# Side-chain changes in a nanobody against a plasmid-related protein

The surface covered by the starting nanobody (VHH) brought together both ends of the target chain, a plasmid-related protein from Pseudomonadota (possibly a single domain). CDR2 lay on a largely helical, hydrophobic patch, while CDR3 hydrogen-bonded to backbone near the two glutamate-rich termini.

Target sequence: MTVEETLLNRYGGSPLLSLEQLAEVLHRSKDGLRISLSSDNEMSAKLRSCKVKIGRRIYFKTSAIARVIEEA

Starting nanobody: AVQLQASGGGFVQPGGSLRLSCAASGFTISNNNLGWFRQAPGKEREFVSYIVMKVGFTYYADSVKGRFTISRDNSKNTVYLQMNSLRAEDTATYYCAKGERRVKSVSAATMDYWGQGTQVTVSS

In silico complex, binder last:
Amino acid sequence: MTVEETLLNRYGGSPLLSLEQLAEVLHRSKDGLRISLSSDNEMSAKLRSCKVKIGRRIYFKTSAIARVIEEA
Amino acid sequence: AVQLQASGGGFVQPGGSLRLSCAASGFTISNNNLGWFRQAPGKEREFVSYIVMKVGFTYYADSVKGRFTISRDNSKNTVYLQMNSLRAEDTATYYCAKGERRVKSVSAATMDYWGQGTQVTVSS
Repeated sequence: MTVEETLLNRYGGSPLLSLEQLAEVLHRSKDGLRISLSSDNEMSAKLRSCKVKIGRRIYFKTSAIARVIEEA
Repeated sequence: AVQLQASGGGFVQPGGSLRLSCAASGFTISNNNLGWFRQAPGKEREFVSYIVMKVGFTYYADSVKGRFTISRDNSKNTVYLQMNSLRAEDTATYYCAKGERRVKSVSAATMDYWGQGTQVTVSS
């Protein structure tokens, strides 16, 4: 079983995760994750690289998040 | 030397609960990935649950989702498996294992160290 398969099964096959969904994945609060994404460290930079802005909302590419987790 | 010490198995009736512990020595769990596998007599060792420590991401086999929870206590260098709503088909020897990092798929073949098993028996 892969991380991407797990995420797709958990979130309805969506190619994108919301901030709230990513917070659930990482076992953090939504606000706690938002603060971490502003941090100056390698993991935060990797997570920011998965970000996609669509209009005024931010999302995270499911496949990119899966790769970050696999490579952790 | 790397060691994984699984404990907490026992006899329980259907619907009951058990908590397994896997105490690690020779390495720090916080920098490694650990999981649980099980093997019933005459069957192959099967995946149960796994945790990617650096990010806290958890996996579960479909057969245990909603009933089993993997967790950790880094201060005790220990990983746990909380098993609720146990069924007869959960009867097996349960093994704790340390996984290789940066693998795309988690399976018994991607584990580099195995603990000794602990027996879980679910029967009326």

All structures were predicted, and each effect reflects a computed assessment of the interface rather than a measurement. Residues are numbered sequentially along each chain, not by an antibody scheme. Each step changed the parent, the best nanobody up to that point, and was compared with it.

Step 1. K104S and A108E changed CDR3, where Lys104 had grazed target Met1, Thr2, Val3 and Glu70, and Ala108 had no consistent contact. The pair was computed to be unfavorable. The variant could not be placed reliably on the target. Both changes made the loop more negative, which may suit this acidic region poorly.

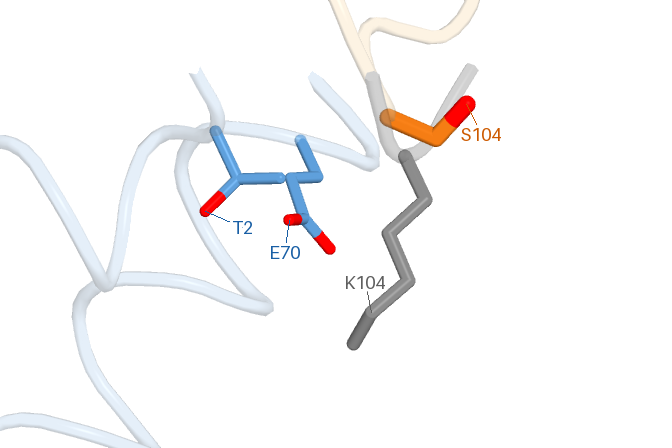
K104S near target Thr2 and Glu70, with the old side chain gray, the new one orange and target residues blue, as in all close-ups. Only one of the repeated predictions is pictured each time, with dashes for its possible hydrogen bonds; the description keeps to bonds found in a majority of the models.

Step 2. K104L alone replaced the same lightly touching lysine. It was predicted to impair binding, and no dependable binding geometry emerged. Leucine offers hydrocarbon bulk without charge, suggesting that the lysine's charge mattered even without close contact.

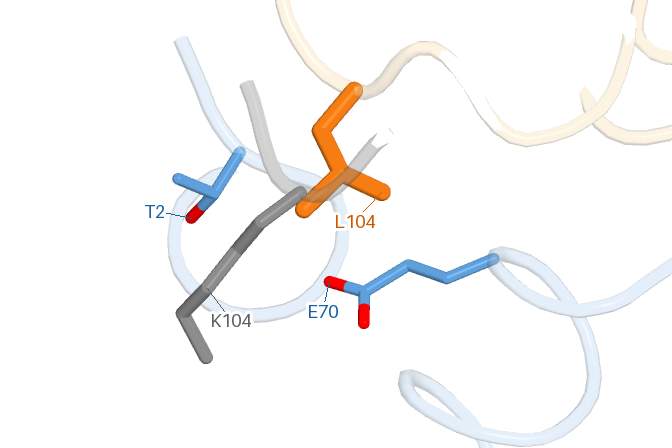
K104L beside target Thr2 and Glu70.

Step 3. R102E reversed the charge of CDR3 Arg102, which had rested against target Glu71 and hydrogen-bonded to its backbone. The variant was expected to be a weaker binder. Its placement was uncertain, but repulsion from target Glu70 and Glu71 is a plausible cause.

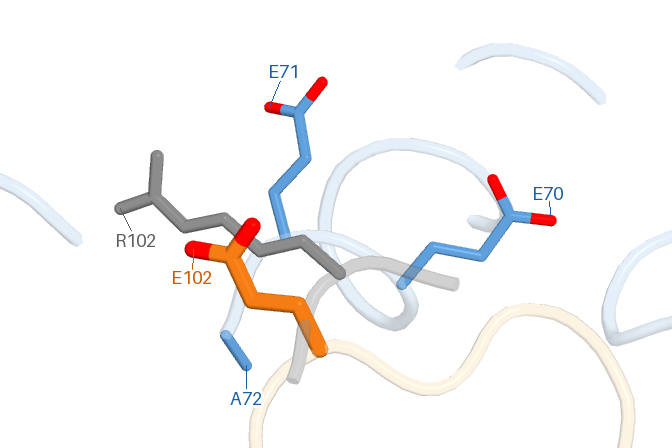
R102E with target Glu70, Glu71 and Ala72.

Step 4. V52A shortened a CDR2 valine lying against target Ile69, and R101W replaced a CDR3 arginine that brushed target Ala72. Together they were computed to be unfavorable, leaving the complex poorly defined. Lost packing, lost charge or the bulky indole could each have been responsible.

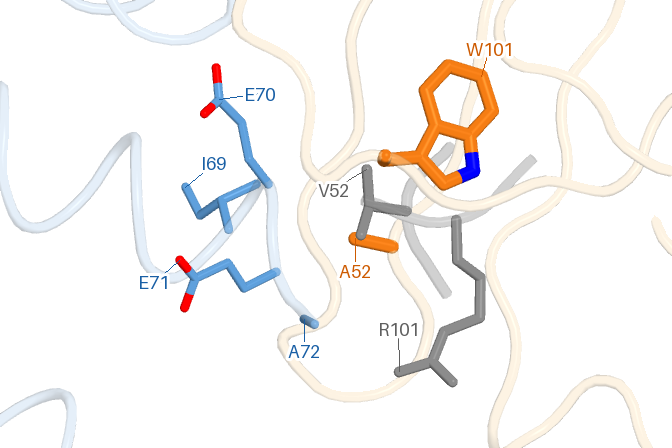
R101W and V52A near target Ile69 through Ala72.

Step 5. V52I added one carbon to the valine that met target Ile69. This change was predicted to improve binding and was carried forward. Ile52 kept the contact, and framework Phe47 now rested on target Met1. The larger branched side chain probably filled the space beside target Ile69 more completely.

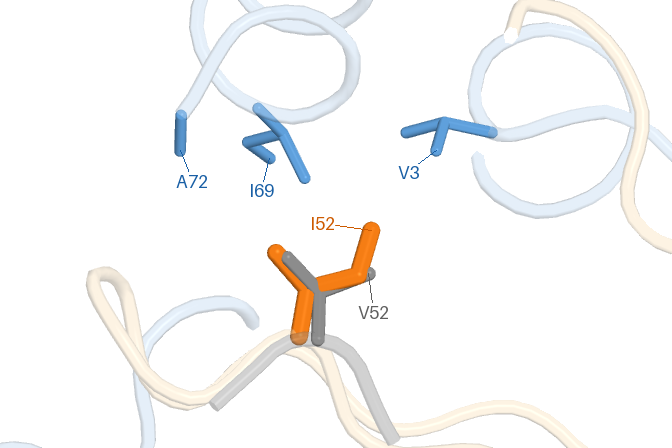
V52I with target Val3, Ile69 and Ala72.

Step 6. K54R replaced a CDR2 lysine that lay against target Ala72, while K104T replaced the lysine skimming target Met1, Thr2 and Glu70. The result was expected to be a weaker binder and had no reliable orientation. Steps 1 and 2 point toward the lost charge at binder position 104, although the two changes were not separated.

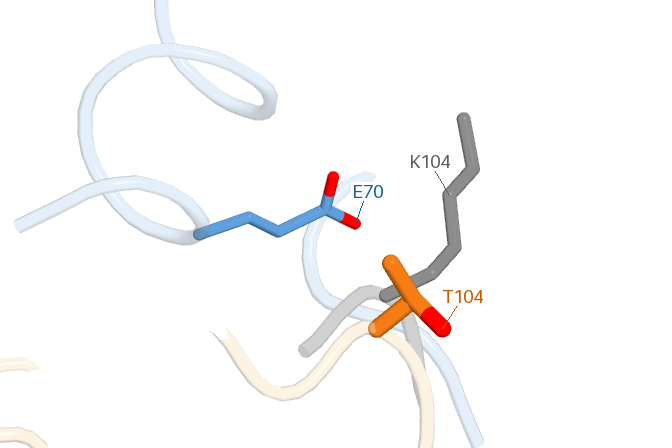
K104T beside target Glu70.

Step 7. K104R was paired with S105R in CDR3. Lys104 had made only glancing contacts, and Ser105 had hydrogen-bonded to the backbone of target Met1. Computed to be favorable, the variant became the parent. Arg104 packed against target Thr2 and Glu70, while Arg105 met target Thr2 and formed a salt bridge with target Glu5. Long cationic side chains reaching these glutamates apparently outweighed the loss of the binder's Phe47 contact and its Ser105 and Arg102 hydrogen bonds.

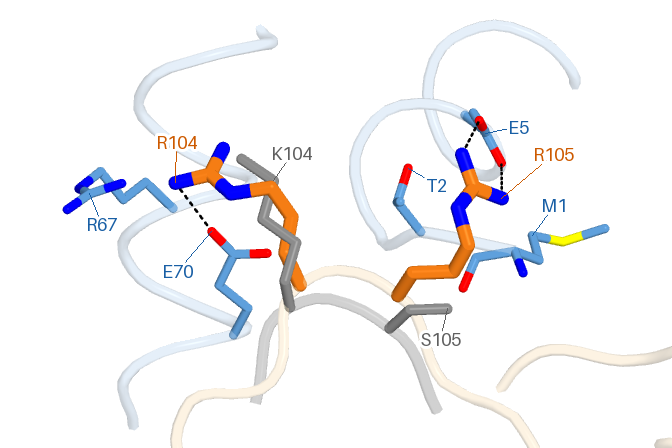
K104R and S105R among target Met1, Thr2, Glu5, Arg67 and Glu70.

Step 8. F57V and T58D altered CDR2, where Phe57 had nestled among target Val3, Thr6, Leu7, Val25 and Ile69, and the Thr58 backbone had hydrogen-bonded to target Arg10. The pair was predicted to impair binding severely. No trustworthy arrangement was obtained. Valine was probably too small to span the hydrophobic patch, though the added negative charge may also have contributed.

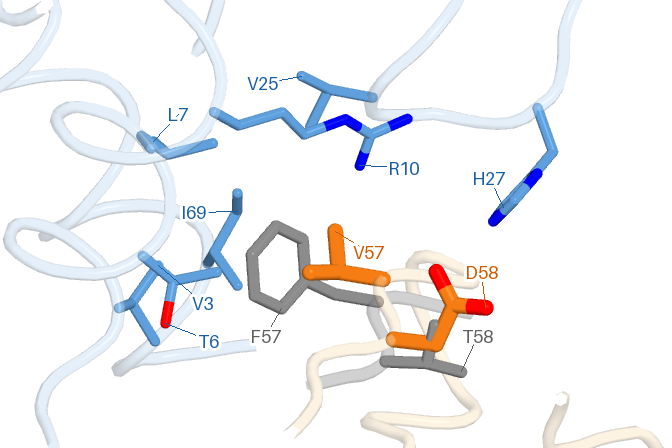
F57V and T58D with target Val3, Thr6, Leu7, Arg10, Val25, His27 and Ile69.

Step 9. Y59V replaced a CDR2 tyrosine that covered target Met1 and Thr6. A weaker binder was expected. Val59 still touched target Met1 but no longer Thr6, suggesting that this position needed a longer reach.

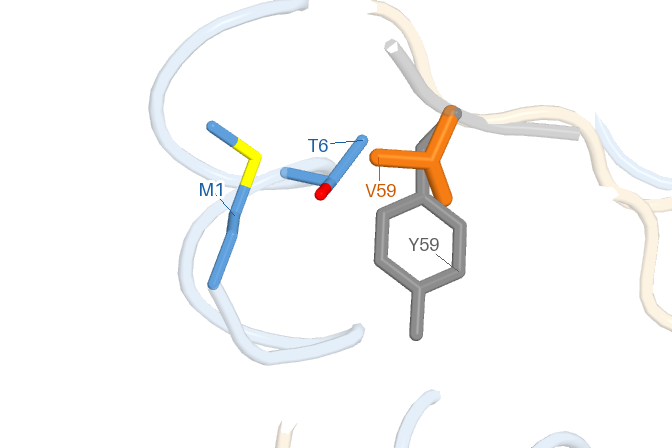
Y59V next to target Met1 and Thr6.

Step 10. K54R was combined with F57Y, changing the lysine on target Ala72 and the phenylalanine in the hydrophobic patch. The combination was predicted to improve binding, and both changes were kept. Arg54 stayed on target Ala72, while Tyr57 retained the packing with target Val3, Leu7, Val25 and Ile69 and hydrogen-bonded to Thr6. Binder Phe47 returned to target Met1, and binder Arg102 gained a backbone-to-backbone hydrogen bond with target Glu70. Adding a hydroxyl while preserving the ring may explain the gain, but Arg54 could share the credit.

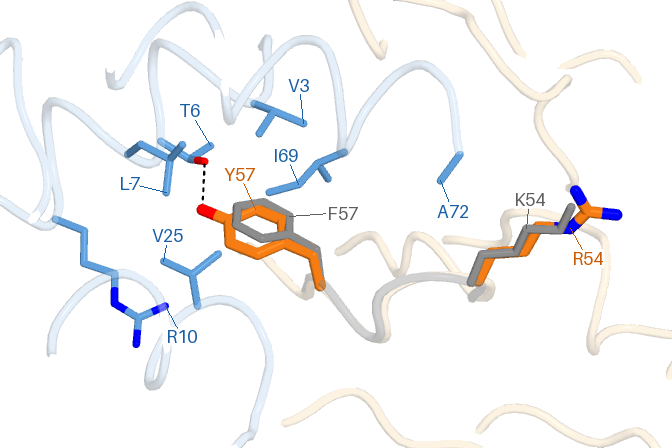
F57Y and K54R with target Val3, Thr6, Leu7, Val25, Ile69 and Ala72.

Step 11. G56K replaced a CDR2 glycine whose backbone hydrogen-bonded to target His27, and Y59R replaced the tyrosine on target Met1 and Thr6. These changes were computed to be strongly unfavorable. The nanobody could not be positioned with confidence. Two long, charged side chains bordering the hydrophobic patch may have been hard to accommodate.

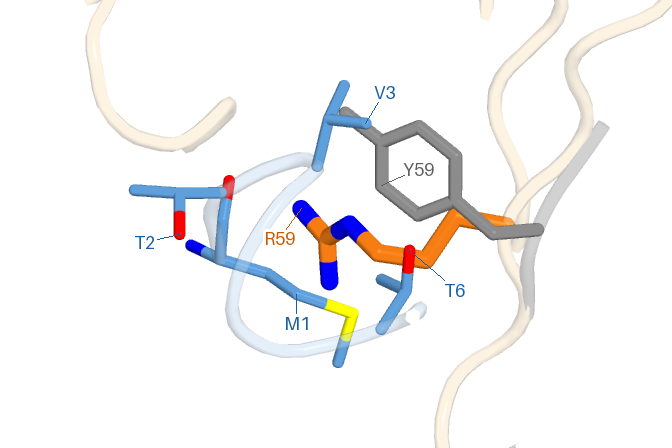
Y59R, with the variant laid onto the parent's pose, near target Met1, Thr2, Val3 and Thr6.

Step 12. V55L and Y59L changed CDR2 residues that had touched target Ile69 (Val55) and target Met1 and Thr6 (Tyr59). Predicted binding was essentially unchanged, and the parent was retained. Leu55 reached target Met43, Ile69 and Ala72, and Leu59 met target Met1, Val3 and Thr6. Binder Arg102 lost its backbone bond to target Glu70, so gains and losses may have cancelled.

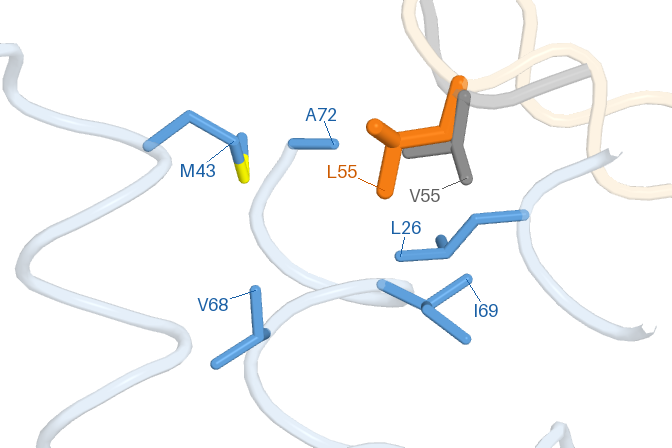
V55L among target Leu26, Met43, Val68, Ile69 and Ala72.

Step 13. I52L shifted the branch point of the side chain on target Ile69, while R101S removed an arginine that by now hydrogen-bonded to the backbone of target Ala72. The variant was expected to be a much weaker binder. Leu52 only grazed target Val3 and Ile69, Ser101 made no consistent contact, and binder Arg102 lost its bond to target Glu70 and its packing on Glu71. Either change could have loosened the hold on the target's C-terminus.

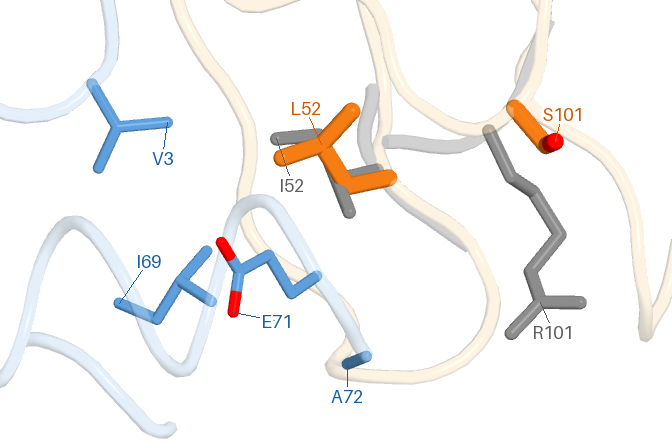
I52L and R101S with target Val3, Ile69, Glu71 and Ala72.

Step 14. Y57F removed the hydroxyl from the tyrosine bonded to target Thr6. R104T replaced an arginine that touched target Thr2 and formed a salt bridge with target Glu70, though close to the like-charged target Arg67. The pair was predicted to impair binding greatly. Phe57 packed in the patch without the hydrogen bond, and Thr104 scarcely reached the target. Binder Thr58 regained its bond to target Arg10, while Phe47 left target Met1. Losing both polar side-chain interactions probably drove the decline.

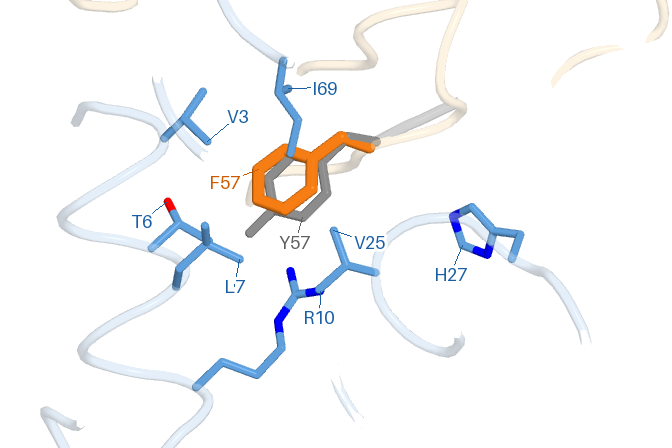
Y57F among target Val3, Thr6, Leu7, Arg10, Val25, His27 and Ile69.

Step 15. V55M lengthened the CDR2 valine resting on target Ile69. The change was computed to be about neutral and was not kept. Met55 additionally reached target Met43 and Ala72, as leucine had, so extra contact at this edge seemed to offer little.

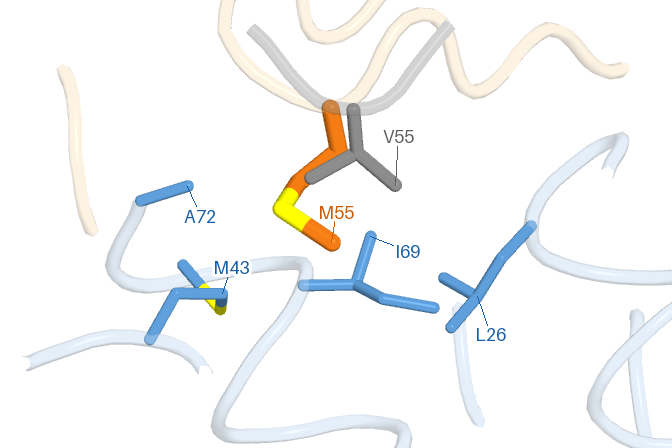
V55M with target Leu26, Met43, Ile69 and Ala72.

Step 16. R105W replaced the arginine that lay on target Thr2 and paired with target Glu5. It was predicted to impair binding. Trp105 packed against target Met1 and Thr2, but the aromatic surface apparently could not make up for the salt bridge.

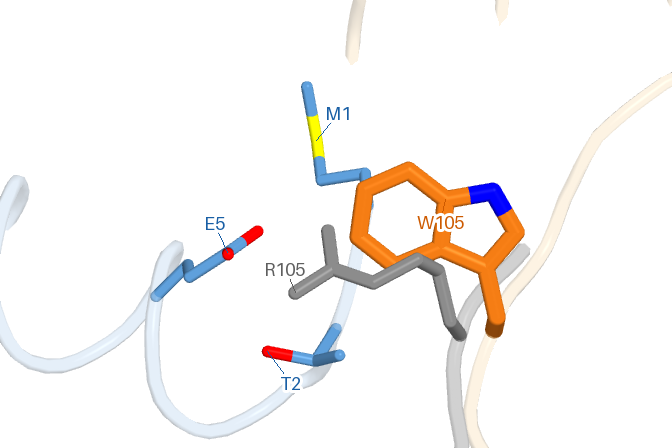
R105W beside target Met1, Thr2 and Glu5.

Step 17. R104S and R105S replaced the arginines paired with target Glu70 and Glu5, respectively. The double change was computed to be unfavorable. Ser104 made only faint contacts, and Ser105 recovered the original hydrogen bond to the backbone of target Met1. Short, neutral side chains sustained neither salt bridge, which likely accounts for the result.

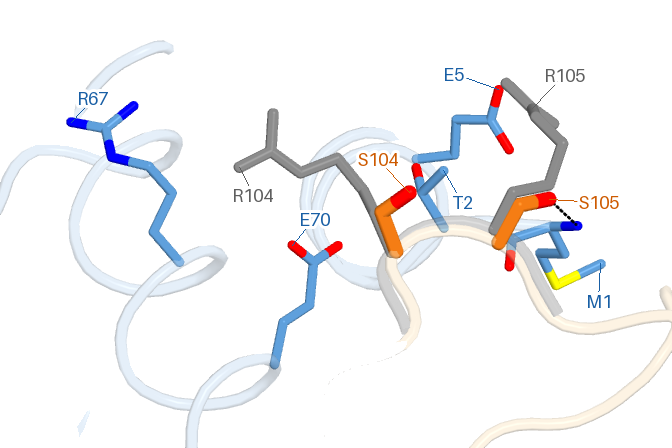
R104S and R105S with target Met1, Thr2, Glu5, Arg67 and Glu70.

Step 18. G56V added a side chain to the glycine bonded to target His27. R102G removed one from the arginine that rested on target Glu71 and hydrogen-bonded to the backbones of target Glu70 and Glu71. The variant was expected to be a stronger binder and was adopted. Val56 kept the backbone bond to target His27 and also packed against it, while Gly102 kept only the backbone bond to target Glu70. Binder Val55 gained contact with target Ala72. The new packing may have supplied the benefit, but neither change was tested alone.

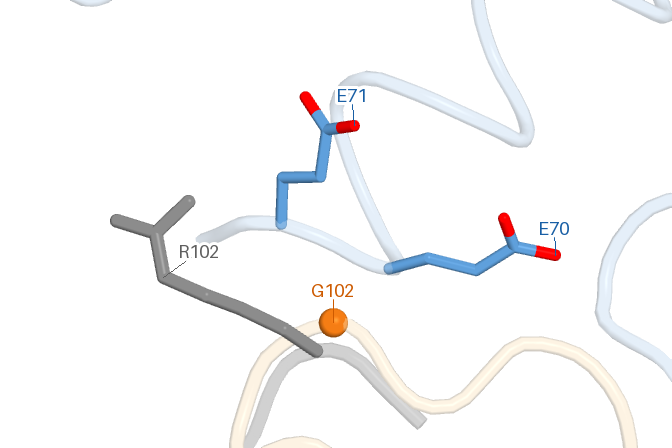
R102G next to target Glu70 and Glu71.

The design from step 18 was the best overall, carrying V52I, K54R, G56V, F57Y, R102G, K104R and S105R. It was expected to be a much stronger binder than the starting nanobody, and its interface was modelled with confidence.

Final nanobody: AVQLQASGGGFVQPGGSLRLSCAASGFTISNNNLGWFRQAPGKEREFVSYIIMRVVYTYYADSVKGRFTISRDNSKNTVYLQMNSLRAEDTATYYCAKGERGVRRVSAATMDYWGQGTQVTVSS

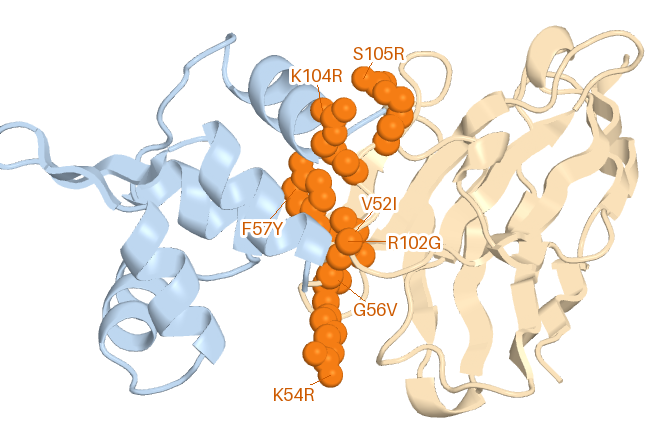
The final complex, with the target pale blue, the binder pale orange and side chains that differ from the start as orange spheres.

For this target, the predictions favored a hydrophobic CDR2 built around an aromatic ring at binder position 57, with tyrosine able to cover the patch and hydrogen-bond to target Thr6. They favored isoleucine at 52 against target Ile69, and a side chain at 59 long enough to span target Met1 and Thr6. Valine at 56 and arginine at 54 were each part of a favorable pair, while enlarging position 55 brought no clear gain.

In CDR3, the predictions favored arginines at 104 and 105, facing target Glu70 and Glu5. Binder Arg101, bonded to the target's C-terminal backbone, also appeared worth keeping, although it was never changed alone. Binder positions 102 and 106 held target Glu70 and Met1 through the main chain, and glycine sufficed at 102 alongside Val56. The predictions argued against acidic residues near the target's glutamates and neutral replacements at 104 or 105. On the less certain evidence of paired changes, they also disfavored smaller side chains at 52 and 57, leucine at 52, and new charges at 56, 58 and 59 beside the hydrophobic patch.